# Substitutions in an antibody Fv against the KH-like domain of Der

The target is the KH-like domain of the GTPase Der from Acinetobacter baumannii.

Target sequence: LKVSPAKLTQILNDATDQHQPPTVQGRRIKMRYAHMGGQNPPTIVIHGNKVDKTPADYRRYLENVFRKVYKLEGTPVKIEFKTSE

Starting Fv, numbered sequentially along each chain: VH: EVQLVQSGAEVKKPGASVKVSCKASGYTFTDYQMHWVRQAPGQGLEWIGGIYPDDGDTIYRRKFQGRVTMTADTSTSTVYMELSSLRSEDTAVYYCARGDYSGSFYWGQGTLVTVSS VL: DVQVTQSPSSLSASVGDRVTITCRSSQSFSSSIGIDDLSWYLHKPGKAPQLLIYEASNRASGVPDRFSGSGSGTDFTLTISSLQPEDFATYYCMQYLKNRPTFGQGTKVEIK

Predicted structure:
């Protein structure tokens, strides 16, 4: 699977608009952009503020979104978070 | 196995407050939101609000803002909903429900709250 | 303030009938992510709501295949292909946008 950062970020923004991440330390987790990481399994790296604090249910939501959009049913999709700073 | 066990039935007078508890087991308590939903006699299901137990972040339906408070105690895996300034129309069965973004909620057994003058 | 409208509010049907219930949300789910967080619940007096369908069309575990869901965006349908006596209940759709679930008014299905 090879997807541009621009396209991945567009899907990420649509996902976070449908359901916003929870607040951490009085501020919302902000997911700024995404890019491909690895392939086995397909890995999507998400950069942002406090993204390392993303709760497990929200991580599963994002995995479900990317799996559905890129038609990876039956394939694990891995999300890695990188806190920008 | 997931279980949500709610506190027992309550009878209250108008103007009082009620606090209903919901004890969770069988899953990692801080990984999911908890919602509260009620059904008054002869009425449909009505969402009251939700809480993320890890940091206490809450979202309340506007109708209940100012009268409802939700809290969580991670040491006991228990969520509480307190509704103040009770009126007769608050008579209902109150459910806690473990949320999931897919809309696949897991429900407690319900708690009847009766507000009578 | 998402509004969810079910139709009809009630119906009477015989065992074996095909039953269709519709649900309309005032706000649309995203077409780009293709996941409509619209679910259907069955509710009987004295019982907790029972999940039938999640993500618009996925049948929950243990739910008979006579139940199916369809639709996207704003318009959704629950179909019971052959009504059984145990299907006498009130049915609710639930939309889940912006972390704020909202229920339809309910559809009471009565057996003739």
């Amino acid at each position: 699977l090879k997807v541009s950062p621009a396209k991945l970020t567009q899907i990420l923004n649509d996902a976070t608009d449908q359901h916003q991440p929870p607040t951490v330390q009085g501020r919302r987790i902000k997911m700024r952009y995404a890019h491909m990481g690895g392939q086995n399994p397909p890995t999507i790296v998400i950069h942002g503020n406090k993204v390392d604090k993303t709760p497990a249910d929200y991580r599963r939501y994002l995995e479900n979104v990317f799996r559905k959009v890129y038609k990876l049913e039956g394939t694990p999709v891995k999300i890695e978070f990188k806190t920008s700073e | 196995e997931v279980q949500l066990v709610q506190s027992g039935a309550e009878v209250k007078k108008p103007g009082a407050s009620v606090k209903v508890s919901c004890k969770a087991s069988g899953y990692t308590f801080t990984d999911y939101q908890m919602h509260w939903v009620r059904q008054a006699p002869g009425q449909g299901l009505e969402w009251i609000g939700g809480i993320y137990p890890d940091d206490g972040d809450t979202i309340y339906r506007r109708k209940f803002q100012g009268r409802v408070t939700m809290t969580a105690d991670t040491s006991t895996s228990t969520v509480y909903m307190e509704l103040s300034s009770l009126r007769s129309e608050d008579t209902a069965v109150y459910y806690c429900a473990r949320g999931d973004y897919s809309g696949s909620f897991y429900w407690g057994q319900g708690t009847l709250v009766t507000v009578s003058s | 303030d998402v509004q969810v409208t079910q139709s009809p509010s009630s119906l009477s049907a015989s065992v074996g009938d095909r039953v269709t219930i519709t649900c309309r949300s005032s706000q649309s789910f995203s077409s780009s992510i293709g996941i409509d967080d619209l679910s259907w619940y069955l509710h009987k007096p004295g019982k907790a709501p029972q999940l039938l369908i999640y993500e618009a069309s996925n049948r929950a575990s243990g739910v008979p295949d006579r139940f199916s869901g369809s639709g996207s965006g704003t318009d959704f349908t629950l179909t019971i292909s052959s009504l059984q006596p145990e299907d006498f209940a009130t049915y609710y759709c639930m939309q889940y946008l912006k972390n704020r679930p909202t229920f339809g008014q309910g559809t009471k299905v009565e057996i003739k």

All structures and effects on binding described here are computed, and none has been measured.

## Light-chain loops at target Q18 and H19

Variant 1 combines heavy-chain D55Q and light-chain N99A. The aspartate only grazes target T23 and V24, whereas the asparagine rests on target H19 and hydrogen-bonds to it and to the Q20 backbone. The pair is predicted to be neutral, so the starting design remains the parent. The glutamine reaches target V24 and hydrogen-bonds to Q25, while the alanine keeps only a backbone hydrogen bond to H19. Either the asparagine side chain is dispensable or the glutamine offsets its loss.

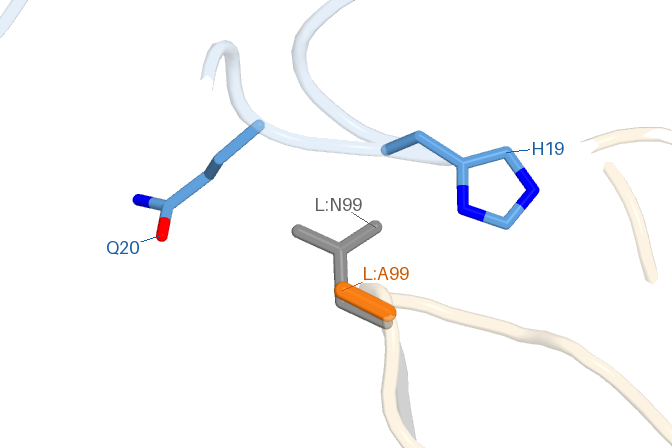
Light-chain N99A beside target H19 and Q20, with the old side chain in gray, the new one in orange and target residues in blue. Each close-up shows one of several predicted models, with close polar atoms joined by dashes; only those that persist from model to model count as bonds in the text.

Variant 2 carries light-chain Y96V, replacing a tyrosine that lies against target H19 and forms a backbone hydrogen bond with it. The substitution is expected to reduce affinity and is not kept. Valine still touches H19, but the hydrogen bond disappears, as do contacts from light-chain S30 and L97 to target Q18. The shorter, branched side chain may hold the surrounding loops less well against this segment.

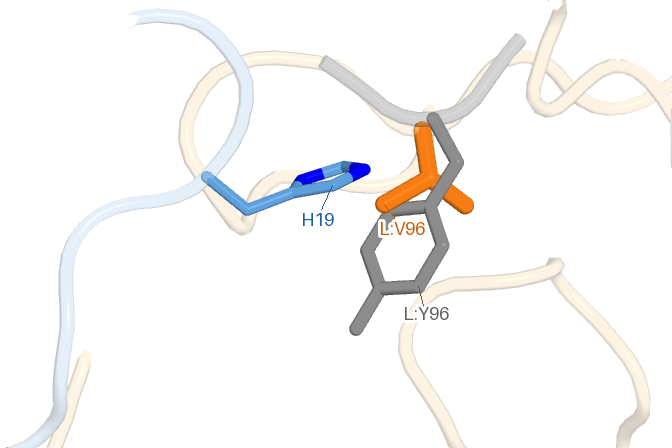
Light-chain Y96V beside target H19.

In variant 3, light-chain I33S replaces an isoleucine nestled among target D14, A15, Q18 and V65. This is predicted to be deleterious, and the parent stands. Serine hydrogen-bonds to Q18 and still meets V65, but no longer covers D14 and A15, and light-chain I35 loses contact with target K68. A small polar group probably cannot replace nonpolar bulk between these target helices.

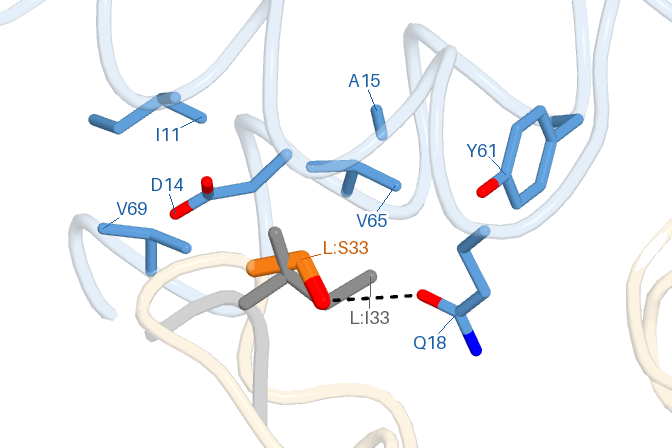
Light-chain I33S among target residues including D14, A15, Q18 and V65.

## Heavy-chain contacts around target T23 and D57

Variant 4 pairs heavy-chain Q33Y and D55T. The glutamine makes marginal contact with target D57, as the aspartate does with target T23 and V24. No change in affinity is expected, and neither substitution is retained. The threonine lies against T23 and V24 and hydrogen-bonds to the T23 backbone, while the tyrosine only brushes target P22 and D57. Loss of the salt bridge between light-chain K98 and target D17 may cancel any gain.

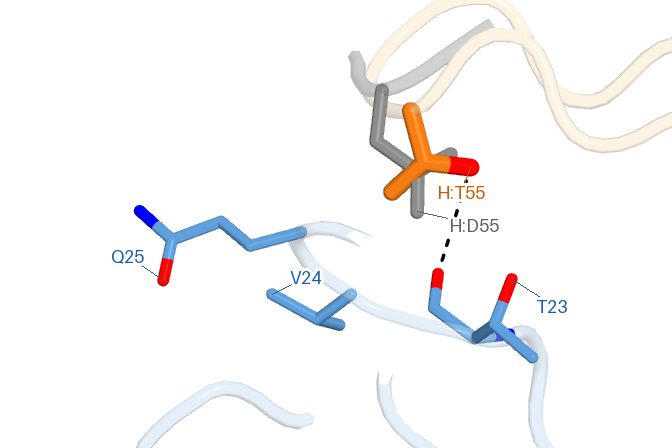
Heavy-chain D55T with target T23, V24 and Q25.

Variant 5 introduces heavy-chain Y52S and Y101K. The first tyrosine rests on target P55 and D57, and the second is surrounded by target H19, D57, Y58 and Y61. The combination is predicted to be strongly deleterious and is discarded. The serine hardly reaches P55. The lysine keeps contact with H19, Y58 and Y61 and forms a salt bridge with target D57, but heavy-chain D100 now sits close to that same negative charge. A flexible chain probably fills this partly aromatic site less well than a ring, although either substitution could contribute to the loss.

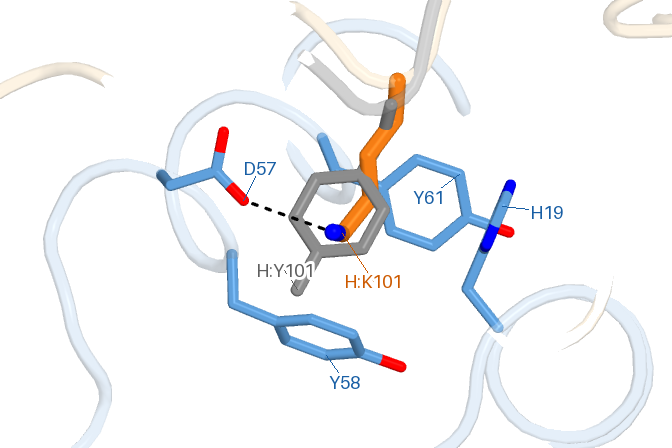
Heavy-chain Y101K among target H19, D57, Y58 and Y61.

## The target helix bearing N64 and K68

Variant 6 makes light-chain G34Y and E55N, at positions that skim target K68 and N64, respectively. The changes are predicted to be harmless but bring no advantage, leaving the parent as it is. The tyrosine contacts target V69 and makes a backbone hydrogen bond to K68, while the asparagine has no stable partner. Light-chain S30 and I35 lose their backbone hydrogen bonds to target Q18, so contacts seem to be traded with little net effect.

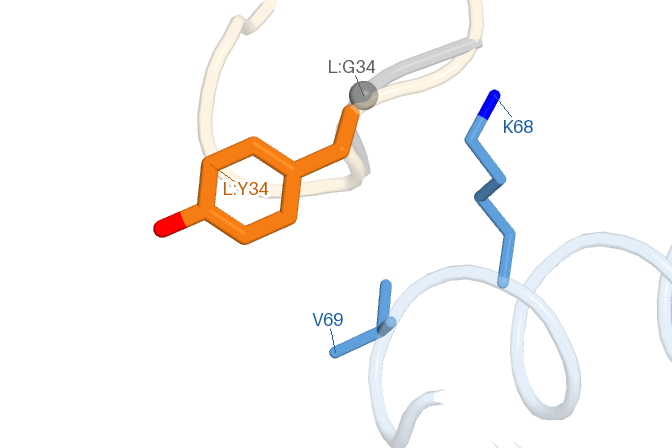
Light-chain G34Y beside target K68 and V69.

Variant 7 joins heavy-chain S102L to light-chain F29I. The serine has no lasting target contact, and the phenylalanine leans on target Q18. Affinity is expected to fall, so the pair is dropped. The leucine gains contact with target Y61 and N64, but the isoleucine scarcely reaches Q18, and light-chain S30 loses its hydrogen bond there. Weaker coverage of Q18 may outweigh the new packing, though the leucine could carry its own cost.

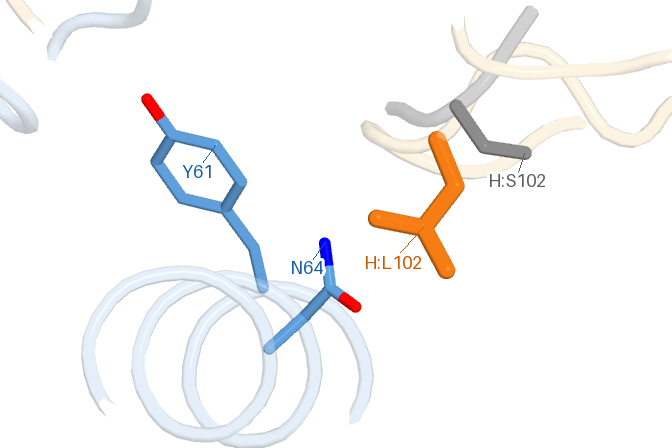
Heavy-chain S102L beside target Y61 and N64.

## The target H19–V24 loop and the surface around R60

Variant 8 consists of heavy-chain Y32S and D55I. The tyrosine lies against target R60 and hydrogen-bonds to it, while the aspartate sits at the edge of target T23 and V24. Together the substitutions are predicted to be beneficial, and this variant becomes the parent. The serine is only in faint contact with target D57 and R60, but the isoleucine and heavy-chain D57 both settle on target P22. Nonpolar contact with proline is a plausible reason, consistent with the lack of gain in variants with glutamine or threonine at heavy-chain position 55. Neither substitution is tested alone, however.

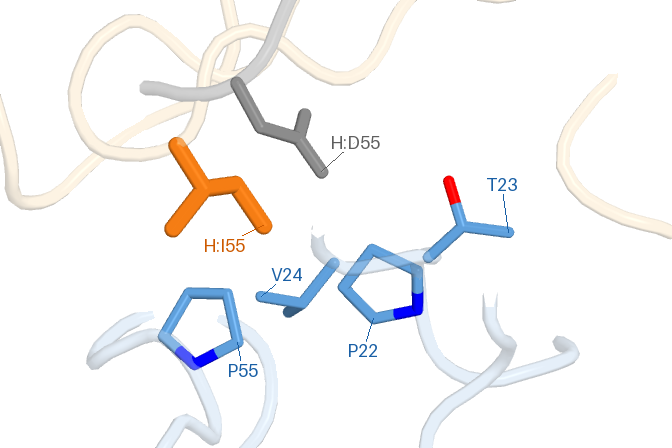
Heavy-chain D55I with target P22, T23, V24 and P55.

Variant 9 carries light-chain N99L, removing the amide that contacts target H19 and hydrogen-bonds to it and to the Q20 backbone. It is predicted to be slightly harmful and is not adopted. Leucine makes only a backbone hydrogen bond to H19, and light-chain Y96 loses its hold on that histidine. Since alanine is tolerated in variant 1, the cost may come from leucine disturbing its neighbors more than from the missing amide.

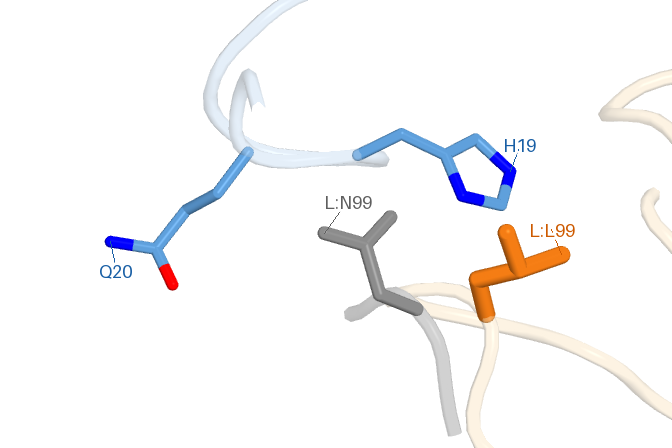
Light-chain N99L beside target H19 and Q20.

In variant 10, heavy-chain D100E lengthens an acidic residue that has no persistent contact with the target. The substitution is expected to enhance affinity and is carried into the new parent. Glutamate forms a salt bridge with target R60, and heavy-chain S32 gains a hydrogen bond to the same arginine. The extra methylene probably brings the existing charge within reach of its partner.

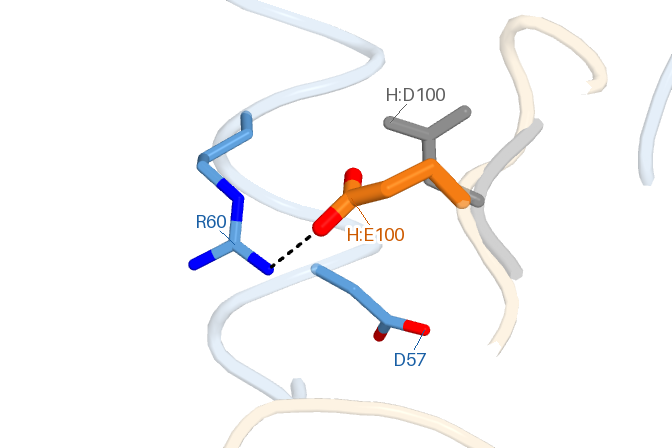
Heavy-chain D100E with target D57 and R60.

Variant 11 combines heavy-chain Q33S and Y101D. The glutamine has a backbone hydrogen bond to target D57, and the tyrosine occupies the site formed by target H19, D57, Y58 and Y61. A large reduction in affinity is predicted, and the parent is retained. Serine preserves the backbone bond, but the aspartate gives up the tyrosine's contacts and pairs with target R60. Taken with variant 5, this suggests that a salt bridge from either charge is a poor replacement for the ring, although both variants contain a second substitution.

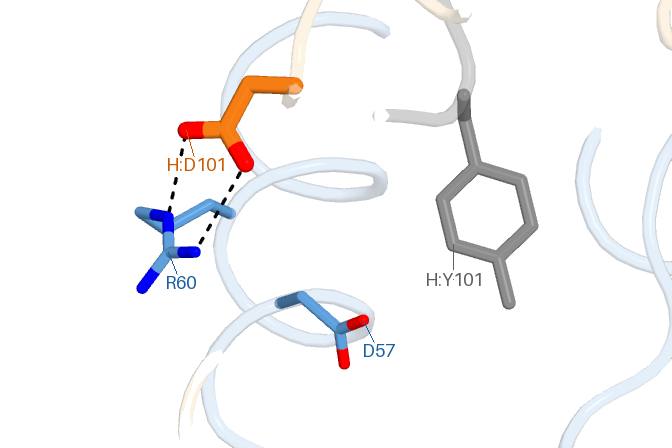
Heavy-chain Y101D with target D57 and R60, the old binder superimposed on the new pose.

## Heavy-chain positions at the margin of the interface

Variant 12 makes heavy-chain F105H, at a CDR-H3 position with no consistent target contact. The effect is predicted to be neutral, and the parent keeps its phenylalanine. Histidine does not engage the target either, which probably explains the tolerance despite some shifting of contacts elsewhere.

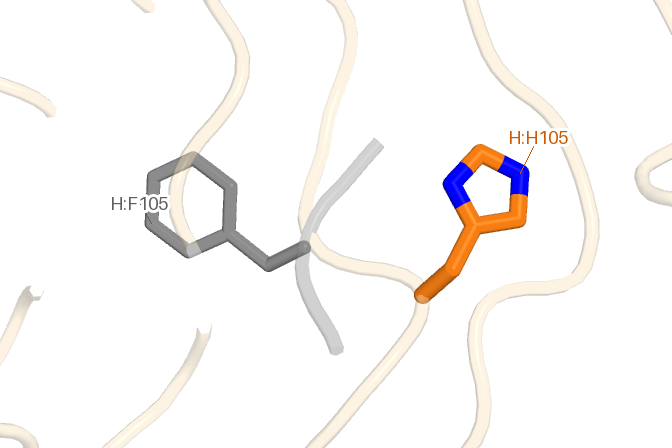
Heavy-chain F105H, with the old binder superimposed on the new pose and no target residue near enough to draw.

Variant 13 pairs heavy-chain D54N and G99L. The aspartate lacks a stable target partner, and the glycine just approaches target D57. Affinity is expected to stay about the same, and neither change is taken forward. The asparagine remains unengaged, and the leucine likewise only grazes target D57. Removing this charge and adding this bulk apparently offer the target little that is new.

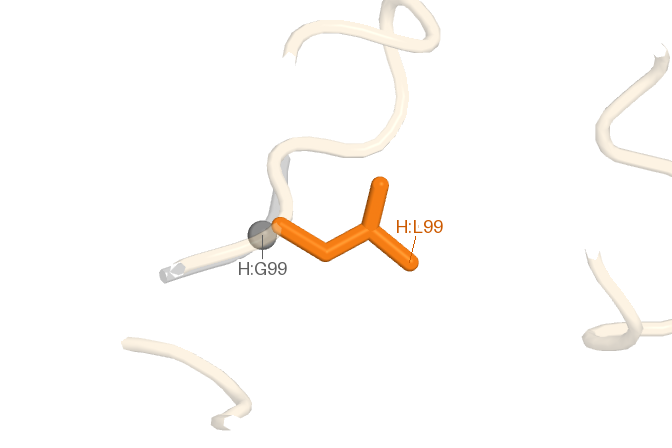
Heavy-chain G99L, with no target residue near enough to draw.

## Around target D14–H19 and P55–D57

Variant 14 introduces heavy-chain Y52L and light-chain S30H. In the parent, the tyrosine covers target P22, P55 and D57 and hydrogen-bonds to the last, while the serine has a backbone hydrogen bond to target Q18. The pair is predicted to be neutral and is not retained. Leucine keeps only the P22 contact. Histidine preserves the backbone bond, spreads over target D14, D17 and Q18, and hydrogen-bonds to D17. Gains on the light chain may thus balance losses on the heavy chain.

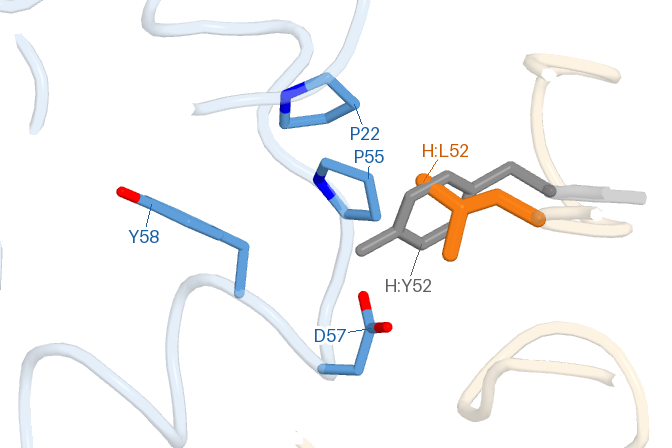
Heavy-chain Y52L with target P22, P55, D57 and Y58.

In variant 15, light-chain L97S replaces a leucine that rests against target Q18. The substitution is predicted to be harmless, without improving on the parent, and is set aside. Serine makes only glancing contact with target Q18 and H19, while light-chain D37 now lies against both. This rearrangement may make up for the missing leucine.

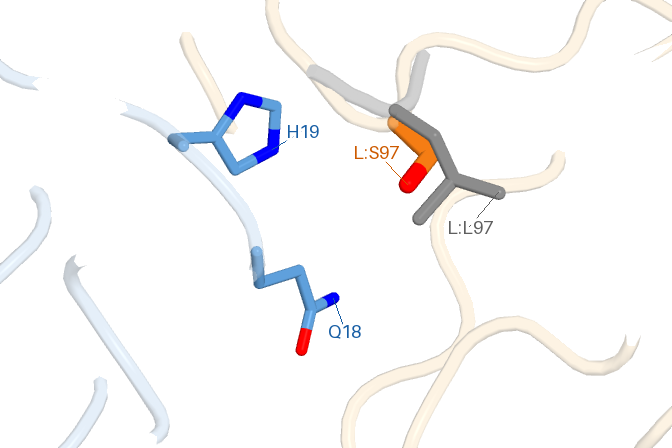
Light-chain L97S beside target Q18 and H19.

Variant 16 combines heavy-chain G99N and light-chain S32Q. The glycine is in marginal contact with target D57, and the serine hydrogen-bonds to target D14. These substitutions are predicted to be harmful, so the parent is unchanged. The asparagine finds no steady partner, and the glutamine touches D14 without the hydrogen bond. Heavy-chain S32 and Y52 also lose hydrogen bonds to target R60 and D57. Bulk alone at heavy-chain position 99 seems an unlikely cause, given the leucine in variant 13, but a polar group there or the lost D14 bond could be responsible.

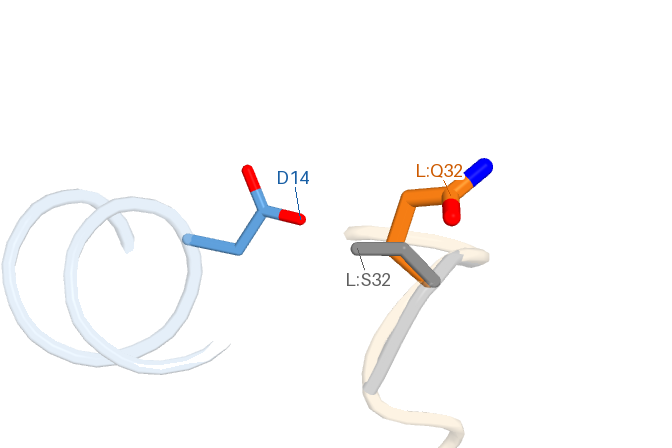
Light-chain S32Q beside target D14.

Variant 17 pairs heavy-chain Q33R with light-chain L97S. The glutamine makes a backbone hydrogen bond to target D57, and the leucine contacts target Q18. The combination is expected to enhance affinity and becomes the parent. Arginine keeps the backbone bond, and serine again only brushes target Q18 and H19. Elsewhere, heavy-chain I55 gains contact with target P55, and heavy-chain R98 no longer lies close to the like-charged target R60. Because L97S alone is predicted to be neutral in the same parent, the gain probably depends on the arginine. Its charge may suit the acidic target D57, but no salt bridge appears, and its direct contacts do not explain the result.

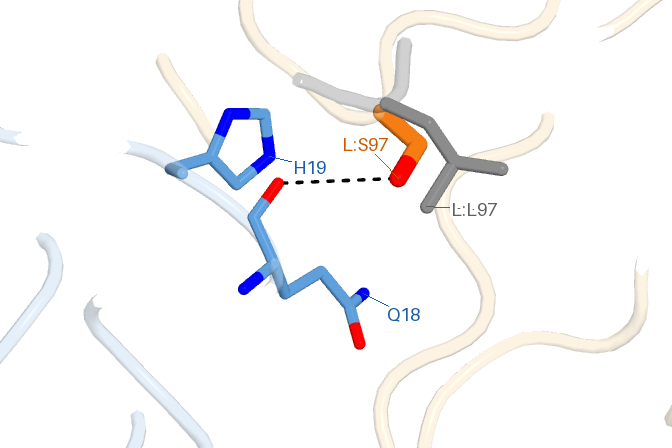
Light-chain L97S in variant 17, with target Q18 and H19.

## The interface as a whole

Variant 17 is the best design overall, carrying heavy-chain Y32S, Q33R, D55I and D100E together with light-chain L97S. It is predicted to be a large improvement on the starting Fv, and its interface is modelled with confidence.

Final sequence: VH: EVQLVQSGAEVKKPGASVKVSCKASGYTFTDSRMHWVRQAPGQGLEWIGGIYPDIGDTIYRRKFQGRVTMTADTSTSTVYMELSSLRSEDTAVYYCARGEYSGSFYWGQGTLVTVSS VL: DVQVTQSPSSLSASVGDRVTITCRSSQSFSSSIGIDDLSWYLHKPGKAPQLLIYEASNRASGVPDRFSGSGSGTDFTLTISSLQPEDFATYYCMQYSKNRPTFGQGTKVEIK

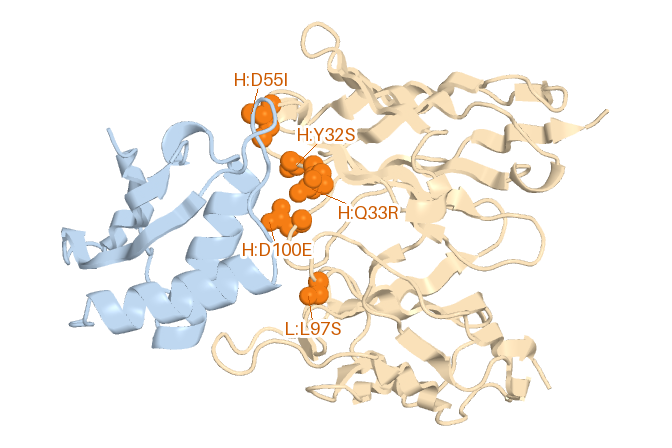
The whole final complex, with the target in pale blue, the binder in pale orange and side chains that differ from the start as orange spheres.

On the heavy chain, the predictions favor an aromatic ring at position 101, set among target H19, D57, Y58 and Y61, and an acid at position 100 long enough to reach target R60. With less certainty, because the substitutions come in pairs, they favor a nonpolar residue at heavy-chain position 55 against target P22, V24 and P55, and arginine at heavy-chain position 33 near target D57.

On the light chain, they favor nonpolar bulk at position 33, between target A15 and V65, and tyrosine at position 96 against target H19. Keeping light-chain F29 and S32 also appears prudent, as does preserving the hydrogen bonds around target Q18 and H19. Light-chain position 97 and heavy-chain positions 54 and 105 tolerate the replacements tried.

The predictions disfavor exchanging well-packed side chains for smaller or charged ones, most clearly at light-chain I33 and probably at heavy-chain Y101, even when the replacement gains a hydrogen bond or salt bridge.